# Designing a minibinder against a bacterial DUF3846 protein

How can a small protein hold a surface where greasy side chains lie among carboxylates? Covering nonpolar groups releases ordered water, but covering an acid takes away water that it needs, unless the binder supplies a hydrogen bond donor or a positive charge. This is the problem posed by our site on a bacterial DUF3846 domain-containing protein, which mixes leucines and aromatic rings with glutamates and aspartates.

The target sequence is: MENENMIRVLKIEPGKMPYVKEIQNDLEGIQAEVEGLFECVYLENNCIAVVNEEGKINGMELNRRIGNDIIAGPFFICGDSEDGEFVSLTDKQAGMFTKDFNEIPVFTGKEPEAQPRMSFIGFKL

The starting design, a 90-residue minibinder, is: MAELTPRQRKYLKLLTIRVIENLKGYGYPSVPILIEGARRIGIEISRDQARDIIQEVLRENDFPLRSFRDPEPIERAFEQAVAEVKEAMR

All structures and binding effects here are model predictions, and experiments might show something different.

In the starting complex, the binder's third helix lies against target Leu27, Gln31, Leu37 and Glu54. Its second helix meets target Glu53 and the stretch around Phe120, while the loop after its third helix reaches target Tyr42 and Asp80. Each trial edits the current lead, initially the starting design, and is compared with it. Edits always refer to binder residues.

## Trial 1: Arg69Ile/Glu72Val

Arg69Ile/Glu72Val is expected to reduce affinity, and the starting design is kept. In the binder's loop, Arg69 forms a salt bridge with target Asp80 and hydrogen bonds to the backbone of Ser81 and Glu82. Isoleucine can do neither and only grazes target Tyr42. Position 72, in the fourth helix, has no lasting contact as either residue. The lost polar contacts are a plausible cause, but the edits are not tested separately.

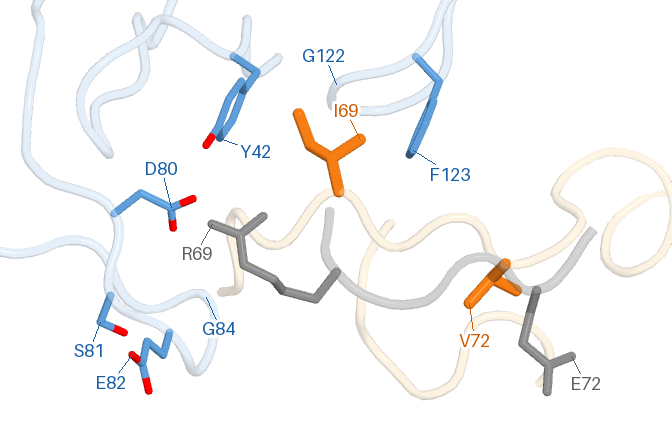
Arg69Ile/Glu72Val near target Tyr42, Asp80, Ser81 and Glu82, with old side chains in gray, new ones in orange and target residues in blue. Only one of the repeated predictions is pictured each time, with dashes for its possible hydrogen bonds; only those that persist from model to model count as bonds in the text.

## Trial 2: Gln55Met

With Gln55Met, predicted binding is weaker, so the edit is dropped. Gln55, in the binder's third helix, hydrogen bonds to target Gln31 while resting against Leu37. Methionine touches both but gives up the hydrogen bond, and a new contact between binder Ile33 and target Ile121 does not compensate. Target Gln31 probably prefers a polar partner.

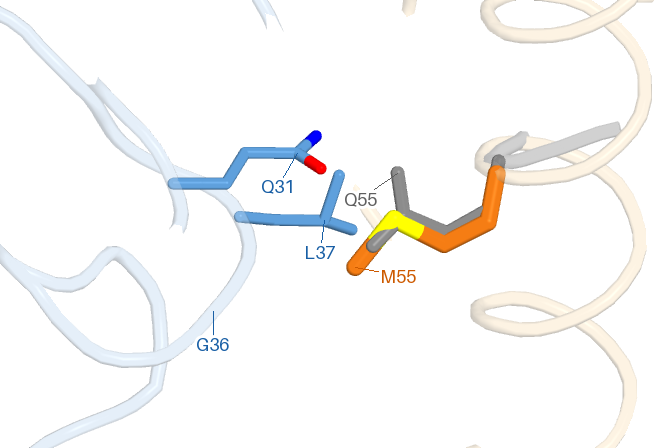
Gln55Met beside target Gln31, Gly36 and Leu37.

## Trial 3: Asp70Arg

Asp70Arg is computed to be unfavorable and is set aside. A positive charge might seem suited to an acidic target, yet neither residue at this loop position engages it consistently. The neighboring binder Arg69 loses its hydrogen bond to the backbone of target Glu82, suggesting an indirect effect on the loop.

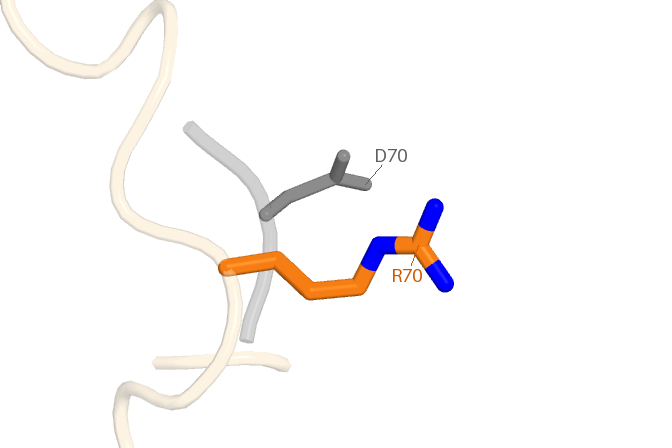
Asp70Arg, with no target residue close enough to be drawn.

## Trial 4: Leu58Met

Predicted affinity decreases sharply with Leu58Met, and leucine stays. From the third helix, Leu58 makes a nonpolar contact with target Leu27. The methionine variant cannot be placed reliably on the target, so it has no contacts to interpret. Branched leucine may fit where a longer, more flexible chain does not, though the size of the effect remains unexplained.

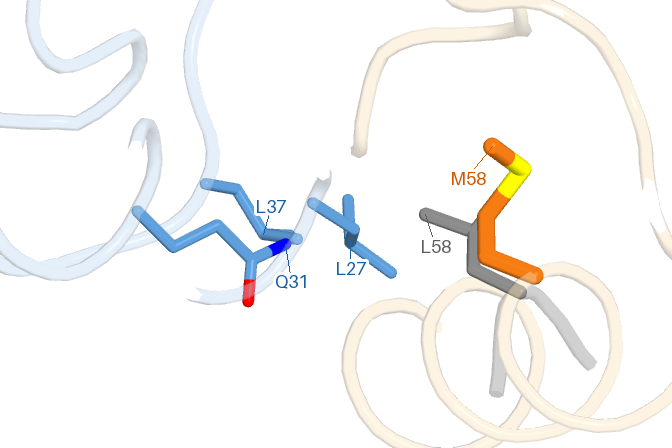
Leu58Met with target Leu27, Gln31 and Leu37.

## Trial 5: Gln55Arg

Gln55Arg is predicted to impair binding severely and is not kept. Again the binding arrangement is too uncertain to read. Arginine can donate hydrogen bonds, but it is longer than glutamine and charged, which may suit the space between target Gln31 and Leu37 poorly.

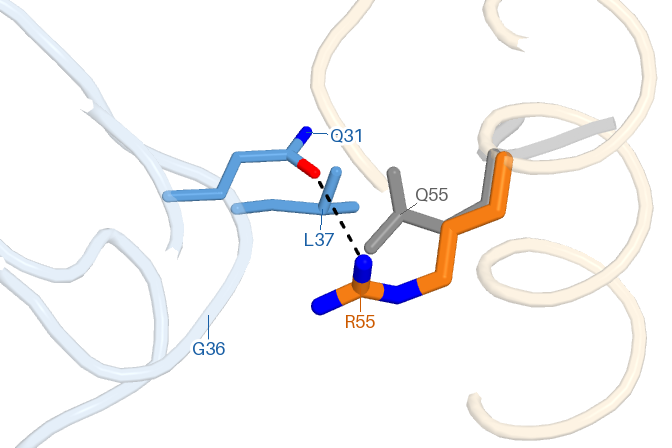
Gln55Arg near target Gln31, Gly36 and Leu37.

## Trial 6: Pro29Ala/Glu75Arg

Pro29Ala/Glu75Arg is expected to enhance affinity greatly, and this design becomes the current lead. Neither original residue has a persistent target contact. Now Ala29, in the loop before the second helix, nestles against target Glu39 and Glu53, while Arg75, in the fourth helix, lies against target Phe123.

The whole binder also shifts. Its Tyr26 gains contacts with target Leu27 and Phe38, while its Tyr28 and Arg69 give up hydrogen bonds to the target backbone. Removing proline frees the backbone, and arginine can lie along an aromatic ring, so either edit could contribute. The predicted gain belongs to the pair and its new seating.

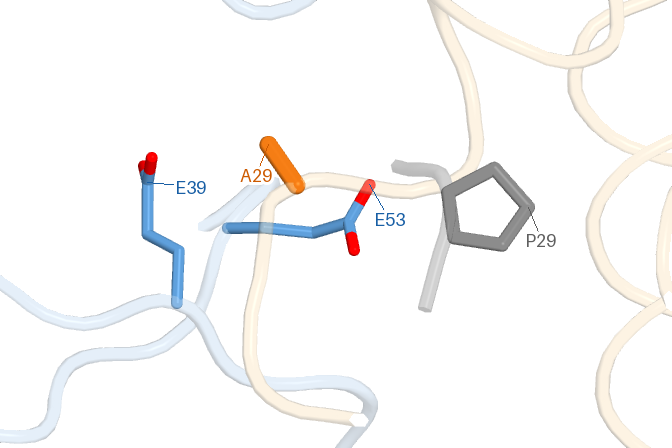
Pro29Ala beside target Glu39 and Glu53, with the old binder superposed on the new pose.

## Trial 7: Ile54Tyr

Ile54Tyr leaves predicted affinity essentially unchanged, and the current lead stands. Ile54, in the third helix, sits against target Leu37, which the larger tyrosine only brushes. Elsewhere, binder Leu65 gains target Phe38 and binder Tyr26 loses target Leu27. These small exchanges may cancel out.

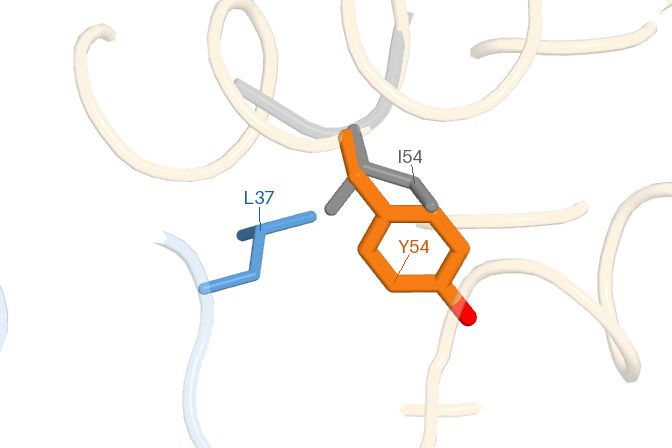
Ile54Tyr next to target Leu37.

## Trial 8: Gln55Trp

Predicted binding is much weaker with Gln55Trp, which is discarded. The indole ring spreads over target Gln31, Gly36 and Leu37, but the hydrogen bond to Gln31 is gone. Methionine, arginine and tryptophan all fall short here, suggesting that the site favors a neutral amide of modest size over broader contact.

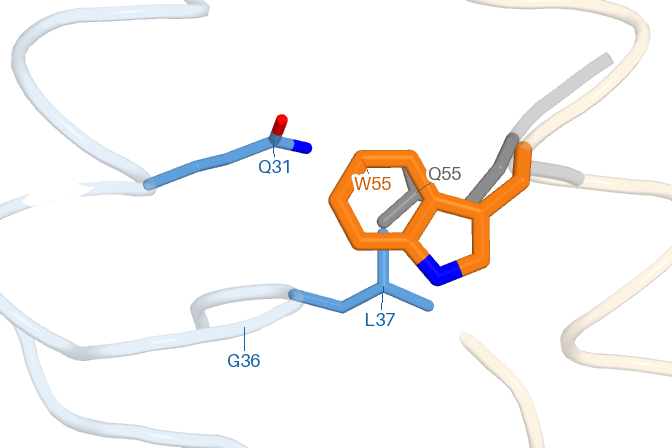
Gln55Trp alongside target Gln31, Gly36 and Leu37.

## Trial 9: Ser30Leu

Ser30Leu is predicted to improve binding and joins Ala29 and Arg75 in the current lead. At the start of the second helix, Ser30 hydrogen bonds to target Glu53 through both backbone and side chain. Leucine keeps only the backbone bond.

The gains appear elsewhere. Binder Gly27 forms a backbone-to-backbone hydrogen bond with target Cys40, binder Pro32 meets target Ser119, and binder Ser67 meets Cys40. Leucine makes no evident side-chain contact of its own, so it may act by adjusting how the helix and neighboring loop settle.

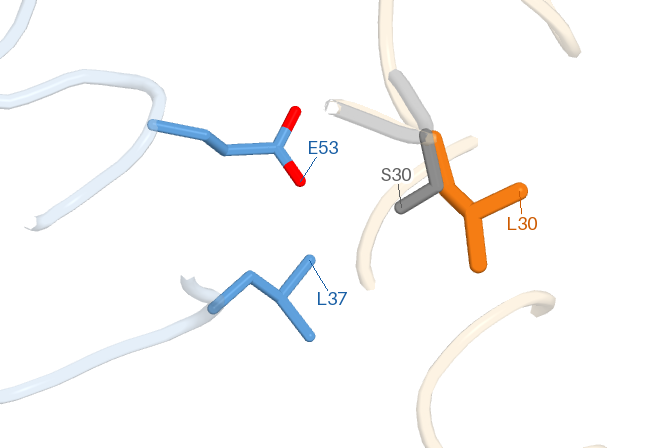
Ser30Leu near target Leu37 and Glu53.

## Trial 10: Pro32Gly/Arg75Phe

Pro32Gly/Arg75Phe is computed to be about neutral and is not adopted. In the second helix, Pro32 rests against target Met118 and Ser119, whereas glycine only skims Phe120. At position 75, phenylalanine trades arginine's contact with target Phe123 for Phe120 and Leu125. New nonpolar contact may offset the loss of the proline ring, or both edits may matter little.

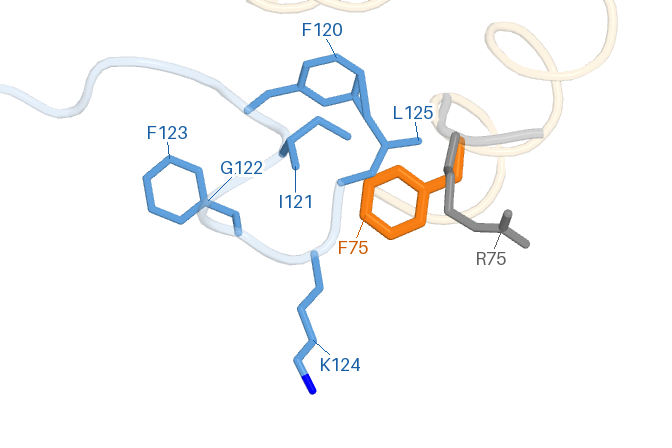
Arg75Phe with target Phe120, Phe123 and Leu125.

## Trial 11: Leu30Asp/Ile33Val

Leu30Asp/Ile33Val is computed to be strongly unfavorable, so the current lead is retained. Asp30 keeps the backbone hydrogen bond to target Glu53, and Val33, further along the second helix, touches target Ile121 as lightly as isoleucine does. Binder Gly27 loses its bond to target Cys40, and binder Ser67 moves from Cys40 and Ile48 to Tyr42. Repulsion between Asp30 and target Glu53 is a reasonable suspicion, although Val33 may share responsibility.

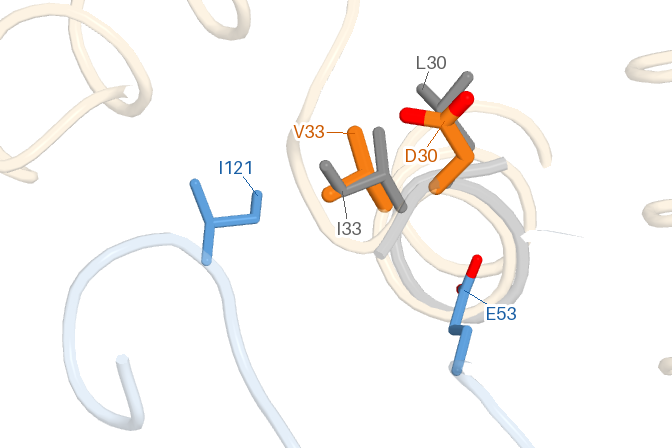
Leu30Asp/Ile33Val near target Glu53 and Ile121.

## Trial 12: Ala29Pro

Restoring proline with Ala29Pro makes little difference to predicted binding, and alanine stays. Proline keeps the contacts with target Glu39 and Glu53 and adds Ile121. The bond from binder Gly27 to target Cys40 disappears, while the backbones of binder Phe68 and Arg69 gain hydrogen bonds to target Tyr42. In this background, at least, alanine is not required for the predicted gain of trial 6.

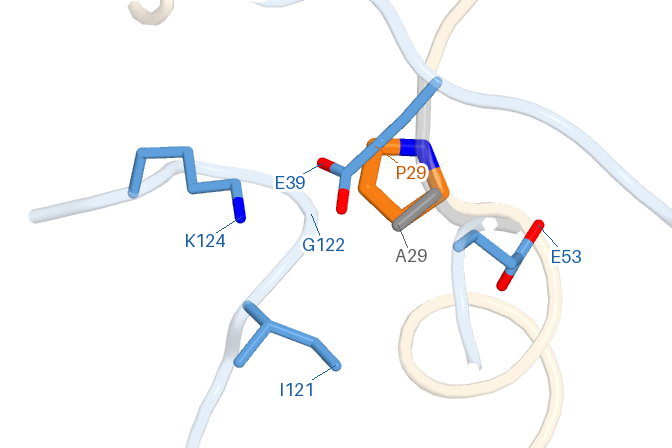
Ala29Pro beside target Glu39, Glu53 and Ile121.

## Trial 13: Arg69Thr

Predicted affinity holds roughly steady with Arg69Thr, which is not carried forward. In the current lead, Arg69 forms a salt bridge with target Asp80 and hydrogen bonds to Tyr42 and Asn46. Threonine instead lies against target Cys40, Val41 and Tyr42. Close contact with this strand may replace the polar interactions, something isoleucine does not achieve in the earlier pose of trial 1.

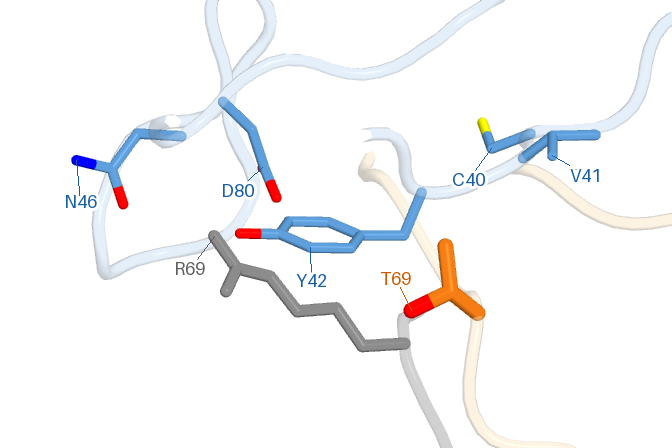
Arg69Thr among target Cys40, Val41, Tyr42, Asn46 and Asp80.

## Trial 14: Phe78His

Phe78His has no appreciable effect on predicted binding, and the current lead is unchanged. Phe78, in the fourth helix, does not regularly reach the target, and histidine makes only glancing contact with target Phe123. The position appears peripheral to the interface.

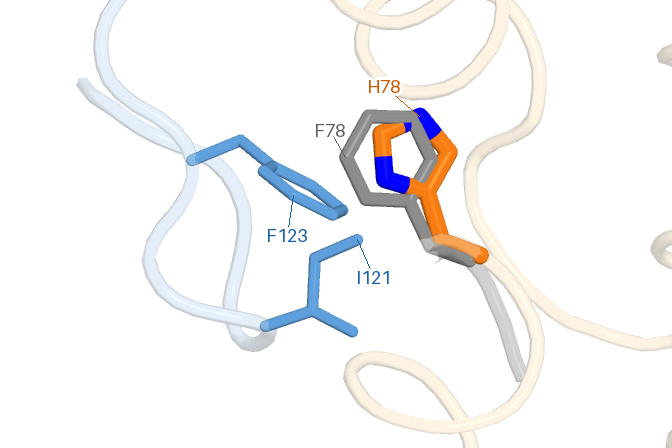
Phe78His near target Ile121 and Phe123.

## Trial 15: Ala29Glu

With Ala29Glu, predicted affinity stays about level, so alanine is kept. Glutamate brings its charge close to target Glu39, which should be repulsive. However, it retains contact with target Glu53, reaches Ser119 and Phe120, and hydrogen bonds to the Phe120 backbone. These additions plausibly pay for the repulsion.

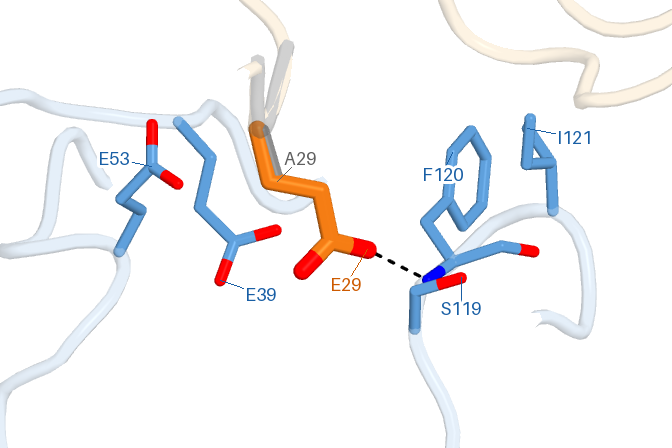
Ala29Glu with target Glu39, Glu53, Ser119 and Phe120.

## Trial 16: Gly27Ser/Ala29Ser

Gly27Ser/Ala29Ser is predicted to impair binding and is left behind. Ser27 touches target Phe86 but lacks glycine's backbone bond to Cys40, while Ser29 gains a hydrogen bond to target Glu39. Binder Arg66 loses its bond to the target Asp83 backbone, and binder Ser67 leaves Cys40 and Ile48.

Since position 29 tolerates proline and glutamate, suspicion falls on position 27, where a side chain may disturb the loop. The lost Cys40 bond alone is an insufficient explanation, because it also vanishes in trials 12 and 13 at no clear predicted cost.

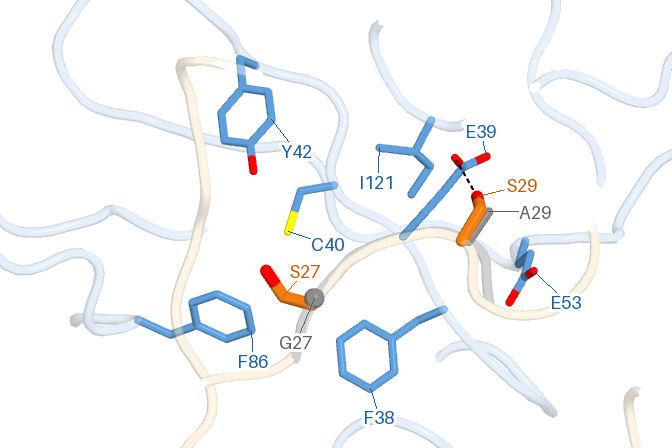
Gly27Ser/Ala29Ser near target Glu39, Cys40, Glu53 and Phe86.

## Trial 17: Ile54Val/Arg75Glu

Ile54Val/Arg75Glu is computed to be roughly neutral and is not taken up. Valine preserves the contact with target Leu37. Glutamate loses arginine's contact with target Phe123 and only grazes Ile121, while binder Tyr26 gains a hydrogen bond to the target Phe38 backbone. Each edit of trial 6 has now been reversed in the later background, here alongside Val54, without clear predicted loss, so neither can be singled out as essential.

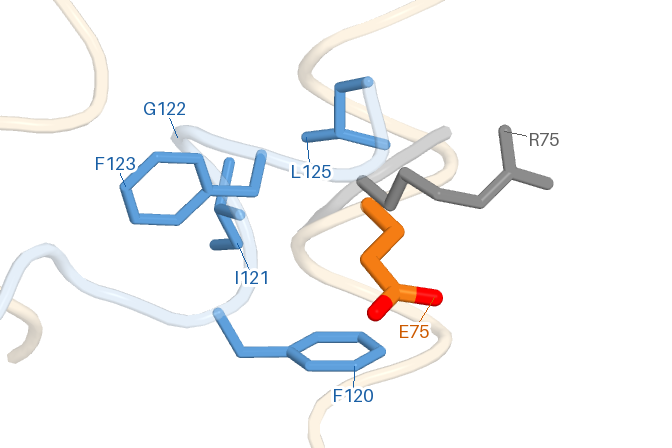
Arg75Glu with target Phe120, Ile121 and Phe123.

## What this target wants from a binder

The best design overall is the lead from trial 9, carrying Pro29Ala/Ser30Leu/Glu75Arg. Its predicted binding is much stronger than that of the starting design, and its interface is modelled with confidence.

Its sequence is: MAELTPRQRKYLKLLTIRVIENLKGYGYALVPILIEGARRIGIEISRDQARDIIQEVLRENDFPLRSFRDPEPIRRAFEQAVAEVKEAMR

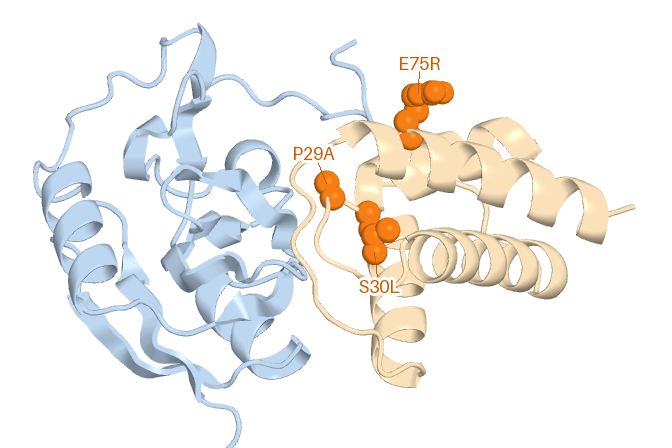
The final complex, with the target in pale blue, the binder in pale orange and side chains that differ from the start as orange spheres.

The predictions favor a closely matched third helix: leucine at binder position 58 against target Leu27, and glutamine at 55 to hydrogen bond with target Gln31. Position 54 is more forgiving beside target Leu37, accepting isoleucine, valine or tyrosine. Binder Arg47 and Arg51 form salt bridges with target Glu54, although no edit tests them.

At the start of the second helix, the backbones of binder residues 30 and 31 hydrogen bond to target Glu53, and leucine is favored over serine at 30. In the loop after the third helix, binder Ser67 bonds to target Asp80 and Gly84, while position 69 can use arginine's polar contacts or threonine's fit against the strand. Positions 29, 75 and 78 appear permissive in the final pose.

The predictions argue against replacing binder Gln55 or Leu58 with the longer side chains tried, and against arginine at 70. More tentatively, since the evidence comes from paired edits, they favor keeping glycine at 27 and avoiding isoleucine at 69 or aspartate at 30, next to target Glu53.